The target was the DUF6968 domain-containing protein from Bacteria, and the binder was a nanobody.

Target sequence: MKKTLVTARFDVVNPEGEQLRLKIAIYRPRPDTRSANGDYRCKVKLAGLRDKTFIHGIDALQALSLALAFVESELRAFSDAGWQFYQPGCADQPVDISACYFPML
Starting binder sequence, the first template: QVQLVQSGGGLVQAGGSLRLSCAASVRGVRINVMGWYRQAPGKQRELVADISYDGTTNYADSGKGRFTISRDNAKNTVYLQMNRLKPEDTAVYYCHAFGLLNGVQVAWGQGTQVTVSS

Co-folded model of the target and the binder:
């Protein structure tokens, strides 16, 4: 049974005023039974873009870490294309994805 | 760093087919997600299809049922078969790769023009 680990939602608006609702789901990493190396895979859903993607790692921690990086890469692509992020229901409160969710340490 | 080299593309009449290929320049490296995006003039870049290392696929609605993505893990190569092409499919197609197992790498191909005439 696959269990959702975390979710997040954003409203995004491009420079032309088009709006999209993004829904992100990251699931608990699980062993990849087809891997000879004991790899794990982490399911990610990005509703509005794609149904599901599996991110592989050498263990559960790496699979989860890379799944988070995959989400970051996808959200940065929206930001790079000029989309503005907002919290759902707070259309007057823009979100700086990099500062709030993926700070550089 | 990983370089992605694209081949394929070109001009085709509506209803025709094209196959795009994209090979990563590295060997002995497992790439997590490979895929294709496209960008038409005046439009933003959009996902066309991607494929996980285990073969799990995603397709954008615009190409669903007409496009097929596949990959050869031994060659680190991804393919996009595009059938029943429409003028609306005219765009620059970009190969994309995410995630080496040893790090967070993102790579983009150089782009290839696909033009579908009516």
């Amino acid at each position: 049974m696959k269990k959702t680990l975390v979710t997040a939602r954003f409203d995004v608006v491009n420079p032309e005023g088009e709006q999209l609702r993004l829904k992100i789901a990251i699931y608990r990493p699980r062993p990849d039974t087809r891997s000879a190396n004991g790899d794990y895979r982490c399911k990610v859903k990005l509703a509005g873009l794609r149904d599901k993607t599996f991110i592989h790692g050498i263990d559960a921690l790496q699979a989860l870490s890379l799944a988070l990086a995959f989400v970051e890469s996808e959200l940065r692509a929206f930001s790079d294309a000029g989309w503005q992020f907002y919290q759902p229901g707070c259309a007057d409160q823009p979100v700086d994805i990099s500062a709030c969710y993926f700070p550089m340490l | 760093q990983v370089q992605l080299v694209q081949s394929g593309g070109g001009l085709v009449q509506a209803g025709g087919s094209l196959r795009l290929s994209c090979a990563a320049s590295v060997r002995g490296v497992r790439i997590n997600v490979m895929g294709w995006y496209r960008q038409a003039p005046g439009k933003q870049r959009e996902l066309v299809a991607d494929i996980s290392y285990d073969g799990t696929t995603n397709y954008a609605d615009s190409g669903k049922g007409r496009f097929t993505i596949s990959r050869d893990n031994a060659k680190n190569t991804v393919y996009l078969q595009m059938n029943r092409l429409k003028p609306e499919d005219t765009a620059v197609y970009y190969c994309h790769a995410f995630g080496l197992l040893n790090g967070v790498q993102v790579a983009w191909g150089q782009g290839t023009q696909v033009t579908v005439s009516s």

Every structure and every outcome described here was computed by a model; none was measured in an experiment.

## F98M

Predicted verdict for the F98M variant: a badly impaired binder. The template did not change. F98 sits in CDR3, and in the template its aromatic ring packed against the target's I55, A69, F70 and S73, a largely nonpolar patch. With methionine the model did not settle on a reliable pose, so the new contacts cannot be read. Methionine is also hydrophobic, so greasiness alone was apparently not enough; the flat, rigid ring was probably part of what suited this patch.

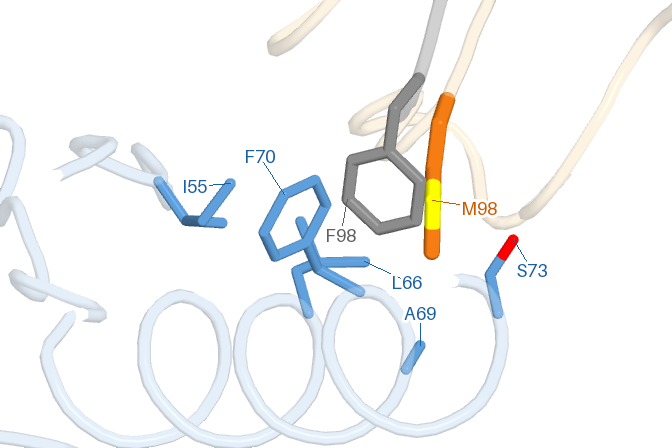
The F98M replacement, with the old side chain in gray, the new one in orange and the target's I55, L66, A69, F70 and S73 in blue. The close-ups each come from a single predicted structure, whose polar contacts are dashed; some don't hold up in repeat predictions, and the text doesn't count them.

## D50N

Were the binder to take on D50N, the predicted result would be a loss of binding. The template stayed as it was. D50, in CDR2, formed a salt bridge with the target's R50, which happens to share its number. Asparagine is close to aspartate in size but has no charge, and N50 made only slight contact with the target's R50, T53 and F70. The binder's Y53 also lost its packing on H56. The likeliest reason for the loss is the missing negative charge opposite an arginine.

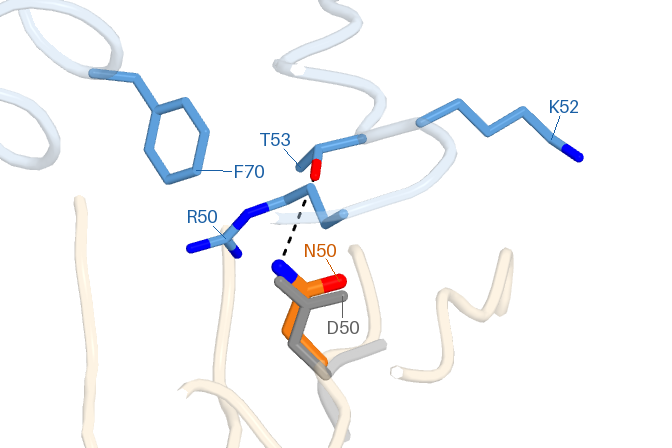
The D50N replacement beside the target's R50, K52, T53 and F70.

## F98A

F98A, predicted call: worse. The template was kept. This design returned to the CDR3 phenylalanine that packed on the target's I55, A69, F70 and S73, and cut its side chain down to a single methyl group. Again the model gave no dependable pose. Alanine is too small to fill the space of a phenylalanine, which probably left the nonpolar patch poorly covered. The predicted loss was, however, smaller than with methionine, and the contacts do not explain that order.

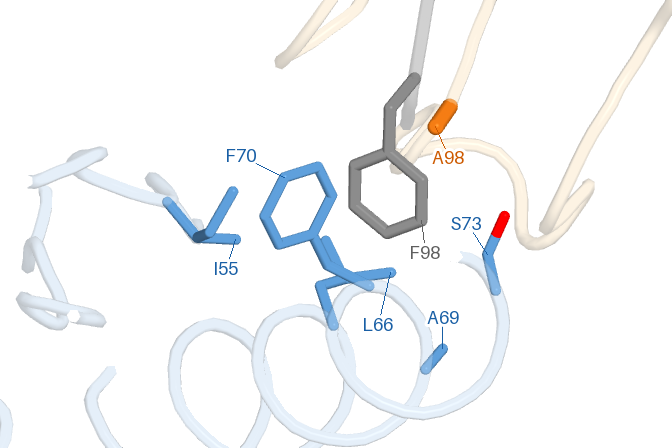
The F98A replacement near the target's I55, L66, A69, F70 and S73.

## T56M and G99L

Predicted verdict for the variant carrying T56M and G99L together: an improved binder. Both replacements were carried forward into a new template. T56, in CDR2, had packed on the target's K52 and F54, and M56 did the same with a longer, more hydrophobic side chain. In CDR3, neither G99 nor L99 held a steady contact with the target, but the neighboring L100 now packed on L66.

There were losses too: V33 no longer packed on T53, S52 gave up its hydrogen bond to the backbone of F54, and D54 stopped packing on F54. Added hydrophobic surface may have helped, but the pair was never split, so neither replacement can claim the gain.

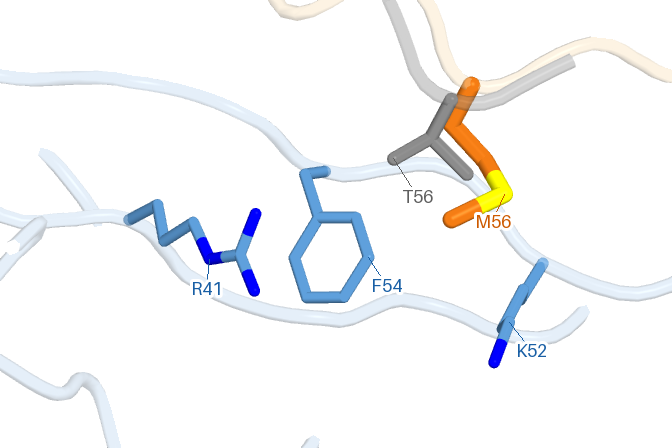
The T56M replacement, shown with the target's R41, K52 and F54.

## N58Y

Were the binder to take on N58Y, the predicted result would be no real change in binding. The template was not updated. N58, in CDR2, packed on the target's R50, and its side chain hydrogen-bonded to the backbone of D51 and K52. Y58 lost those hydrogen bonds but packed on both R50 and D51. The framework residue Y37 also lost its hydrogen bond to R50. A plausible reading is that the larger aromatic surface roughly paid for the lost polar contacts.

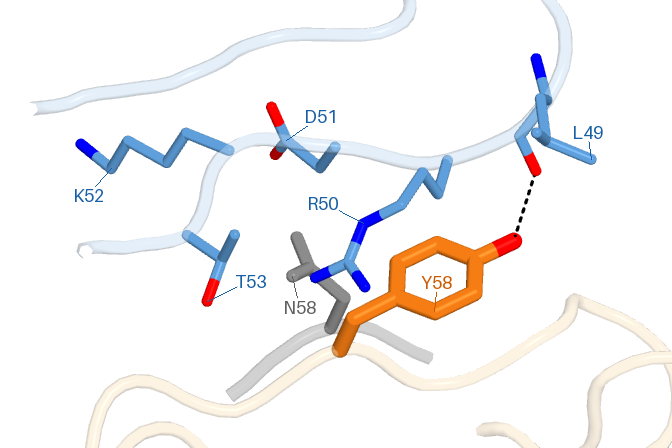
The N58Y replacement, with the target's L49, R50, D51, K52 and T53.

## V33P and V104A

V33P with V104A, predicted call: much worse. The template held. V33, in CDR1, packed on the target's F70, and V104, in CDR3, packed on A69. The model found no reliable pose for the new pair. Proline stiffens the backbone and alanine offers less hydrophobic surface than valine, so either replacement could have done harm. Because they were made together, the damage cannot be divided between them.

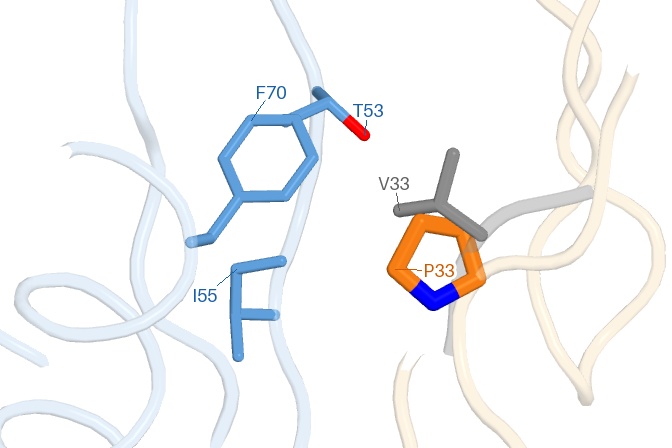
The V33P replacement near the target's T53, I55 and F70.

## R30L and D54I

Predicted verdict for the variant with R30L and D54I: an impaired binder. The template stayed in place. R30, in CDR1, had a salt bridge with the target's D39 and packed on H56. D54, in CDR2, had a salt bridge with R41 and also packed on H56. L30 made no steady contact, while I54 packed on R34, S35 and H56.

The whole pose shifted. D50 gained a hydrogen bond to T53, and Y53 gained both packing and a hydrogen bond with D39, but N32 lost I55 and H56, and V33 lost F70. The design had exchanged two charged side chains for hydrophobic ones, and losing both salt bridges probably outweighed the new contacts. Which replacement mattered more is unknown.

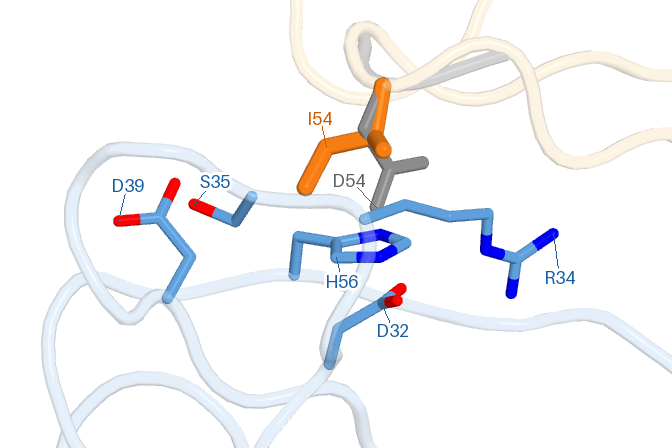
The D54I replacement, with the old binder laid onto the new pose, beside the target's D32, R34, S35, D39 and H56.

## D50W and Y53K

Were the binder to take on D50W and Y53K, the predicted result would be a large loss of binding. The template was retained. D50 still paired with the target's R50, and Y53, also in CDR2, packed on H56. No trustworthy pose emerged for W50 and K53. Tryptophan is bulky and cannot supply the negative charge that R50 had faced, a likely contributor. The share due to Y53K cannot be told.

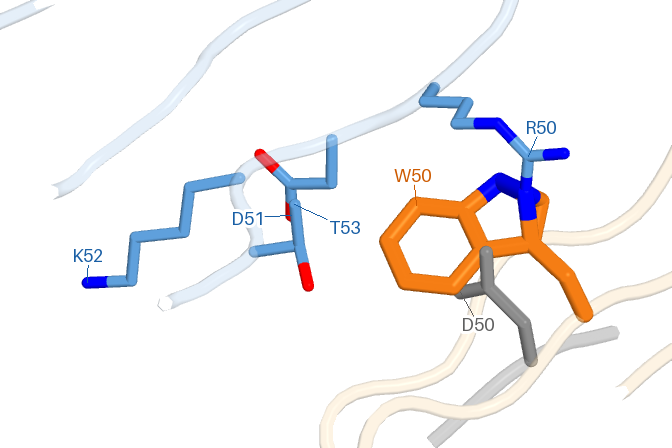
The D50W replacement, with the target's R50, D51, K52 and T53.

## D50N, on the newer template

D50N, predicted call: worse, as it had been on the starting binder. The template remained the one with T56M and G99L. N50 made no steady contact at all, so the salt bridge with the target's R50 was gone. Two framework residues also let go of that arginine: Y37 lost its hydrogen bond and L47 its packing. The repeat supports the earlier inference that R50 favors a negative charge opposite it.

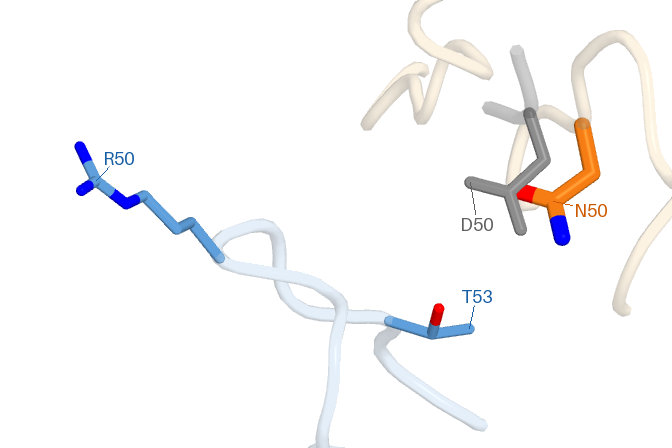
The D50N replacement on the newer template, with the target's R50 and T53.

## N32W

Predicted verdict for the N32W variant: a severely impaired binder. The template was unchanged. N32, in CDR1, packed on the target's I55 and H56, and its side chain hydrogen-bonded to the backbone of H56. The model could not place W32 with any certainty. Tryptophan is far larger than asparagine, so the likely problem was bulk in a spot that a small polar side chain had filled.

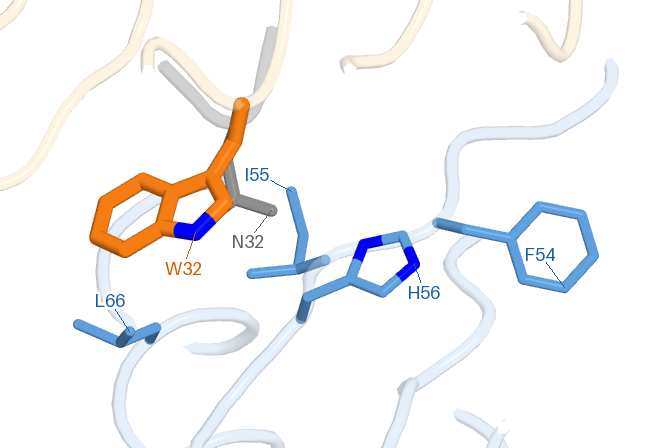
The N32W replacement near the target's F54, I55, H56 and L66.

## T57A

Were the binder to take on T57A, the predicted result would be an improvement in binding. A57 joined M56 and L99 in the new template. Position 57, in CDR2, made no steady contact with the target either before or after. The one recorded change was nearby, where S52 regained its side-chain hydrogen bond to the backbone of F54. That may have contributed, but the contacts do not show how losing a threonine would bring it about.

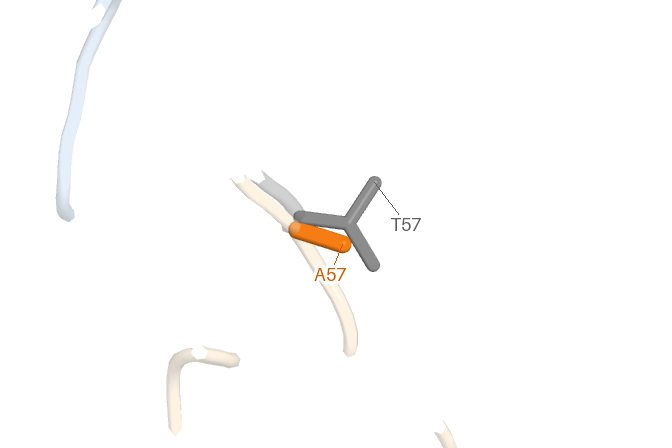
The T57A replacement, which has no target residue close enough to be drawn.

## N58K and L100F

N58K with L100F, predicted call: much worse. The template stayed put. N58 packed on the target's R50 and hydrogen-bonded to T53 and to the backbone of D51 and K52. K58 kept the packing and hydrogen-bonded to the backbone of L49, but it set a positive charge close to that of R50, a probable source of repulsion. F100, in CDR3, still packed on L66, as L100 had.

Elsewhere, Y37 and L47 lost their contacts with R50, S52 lost its hydrogen bond, and D54 came near the like-charged D32. D54 did gain a hydrogen bond to H56, and F98 packed on S73. The two replacements were not separated.

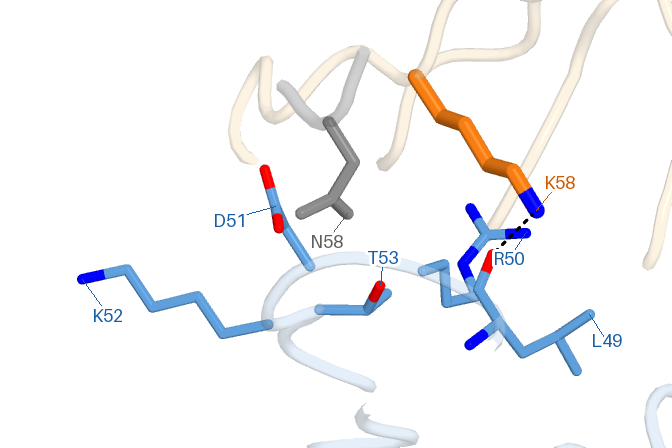
The N58K replacement, with the target's L49, R50, D51, K52 and T53.

## R30K and L100N

Predicted verdict for the variant with R30K and L100N: an impaired binder. The template carried on unaltered. K30 kept the salt bridge with the target's D39 but lost arginine's packing on H56. N100 still touched L66, though it offered a polar group where L100 had been hydrophobic. Either change could plausibly weaken the fit, and the pair leaves the question open.

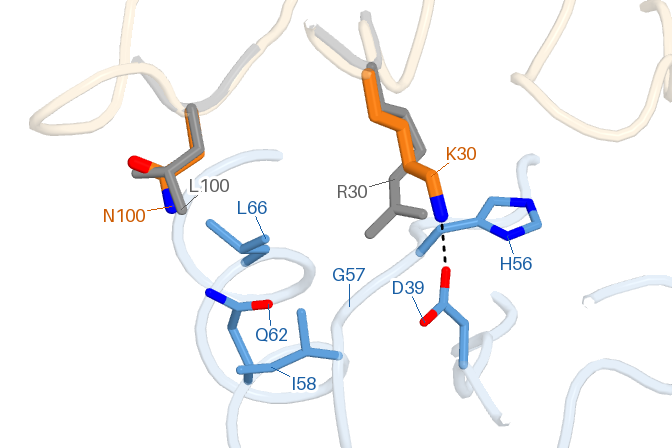
The R30K and L100N replacements, with the target's D39, H56, G57, I58, Q62 and L66.

## N32T

Were the binder to take on N32T, the predicted result would be a heavy loss of binding. The template was kept. T32 still packed on the target's I55, but lost both the packing on H56 and the hydrogen bond to its backbone. R30 also came off H56, V33 came off F70, S52 lost its hydrogen bond to F54, and D54 moved close to the like-charged D32. Threonine is small and polar too, so asparagine's amide group was probably what mattered here.

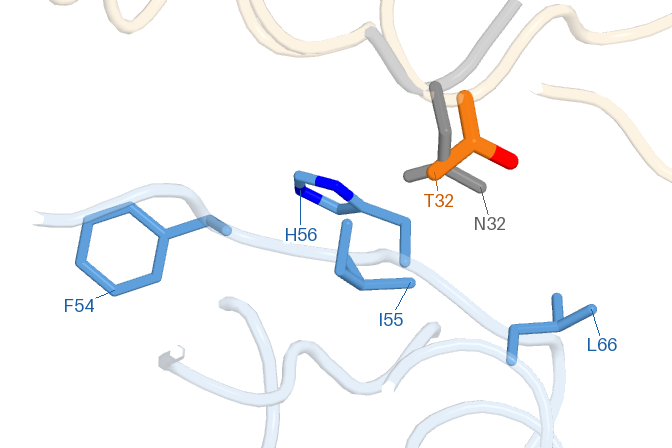
The N32T replacement near the target's F54, I55, H56 and L66.

## V33I

V33I, predicted call: better. I33 entered the template, alongside M56, A57 and L99. V33 had packed on the target's F70 alone; I33 packed on both F70 and I55. Isoleucine is one carbon larger than valine and just as nonpolar, so the gain probably came from slightly more hydrophobic contact.

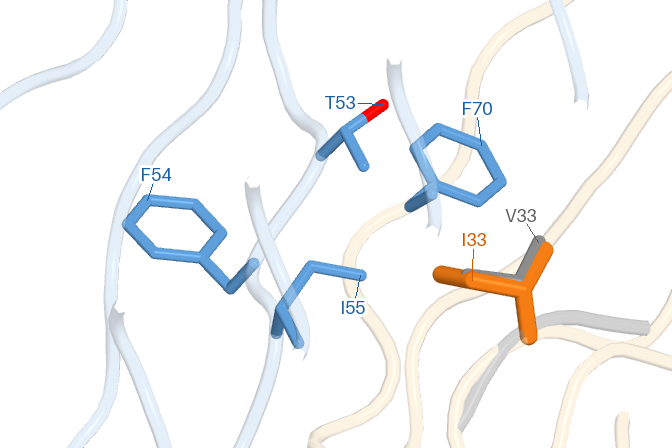
The V33I replacement, with the target's T53, F54, I55 and F70.

## L100K

Predicted verdict for the L100K variant: a gravely impaired binder. The template did not move. K100 still packed on the target's L66, but S52 lost its hydrogen bond to the backbone of F54, and N58 lost the one to T53. The likely difficulty was a charged side chain put against a hydrophobic leucine.

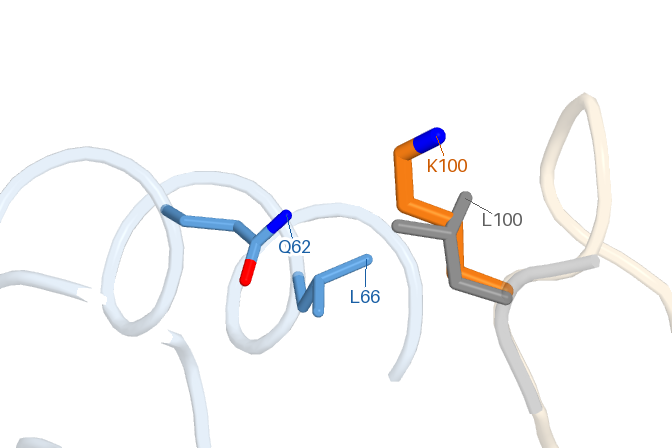
The L100K replacement, with the target's Q62 and L66.

## D54Y

Were the binder to take on D54Y, the predicted result would be a marked loss of binding. The template stood. Y54 gained plenty: packing on the target's R34, S35, D39 and H56, hydrogen bonds to S35 and D39, and a backbone hydrogen bond to R34. It lost the salt bridge with R41, while S52, Y53 and M56 lost contacts with F54, H56 and K52 in turn. The missing negative charge probably cost more than the new contacts returned.

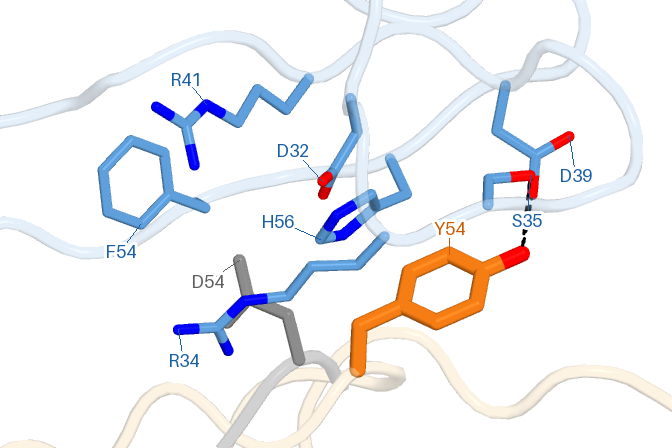
The D54Y replacement, with the target's D32, R34, S35, D39, R41, F54 and H56.

## N58W and F98L

N58W with F98L, predicted call: much worse. The template again stayed the same. N58 had its packing and hydrogen bonds around the target's R50, D51, K52 and T53, and F98 packed on A69 and F70. No reliable pose was found for the pair. Leucine has no aromatic ring, which fits the earlier losses at position 98, but the effect of W58 cannot be separated from it.

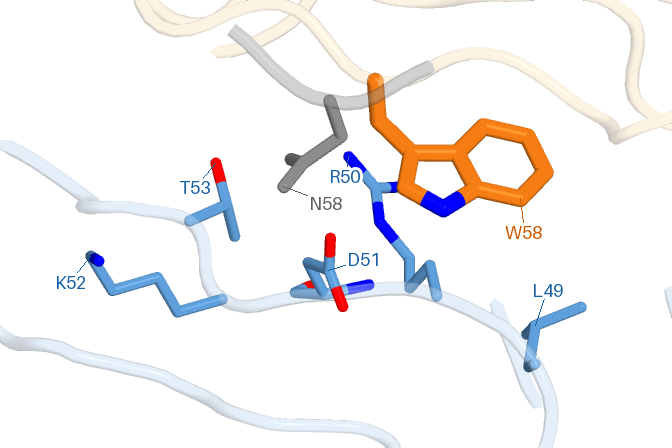
The N58W replacement, with the target's L49, R50, D51, K52 and T53.

## The best design and what this target wants

The overall best was the last template, carrying V33I, T56M, T57A and G99L, and it was predicted to bind far better than the starting binder.

Final binder sequence: QVQLVQSGGGLVQAGGSLRLSCAASVRGVRINIMGWYRQAPGKQRELVADISYDGMANYADSGKGRFTISRDNAKNTVYLQMNRLKPEDTAVYYCHAFLLLNGVQVAWGQGTQVTVSS

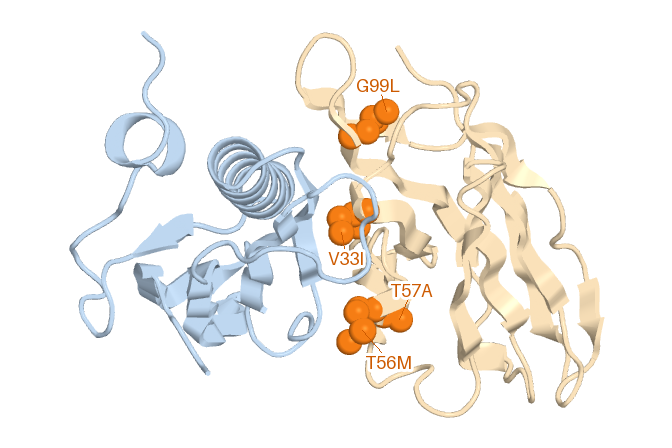
The whole final complex, with the target in pale blue, the binder in pale orange and the side chains that differ from the start as orange spheres.

The predictions favor a binder that matches two kinds of surface. The first is charged. D50 faces the target's R50, and every replacement there was predicted to lose, including asparagine alone, twice. D54 faces R41, and tyrosine alone failed there despite many new contacts. Both positions seem to want a negative charge. R30 pairs with D39 and packs on H56; arginine looks best, though its replacements were only tried in company.

The second surface is hydrophobic, formed by I55, L66, A69 and F70. Position 98 favors phenylalanine, position 33 a branched aliphatic side chain such as isoleucine, and position 100 leucine, with lysine there clearly disfavored.

Between these surfaces, N32 appears to need its exact size and amide, since both a larger and a similarly small side chain were predicted to fail. Position 58 is less certain: tyrosine was tolerated on an earlier template, while lysine and tryptophan failed only alongside other replacements. The things to avoid are neutralizing the acids, placing positive charge near R50 or against L66, and trading the ring at position 98 for a smaller or more flexible side chain.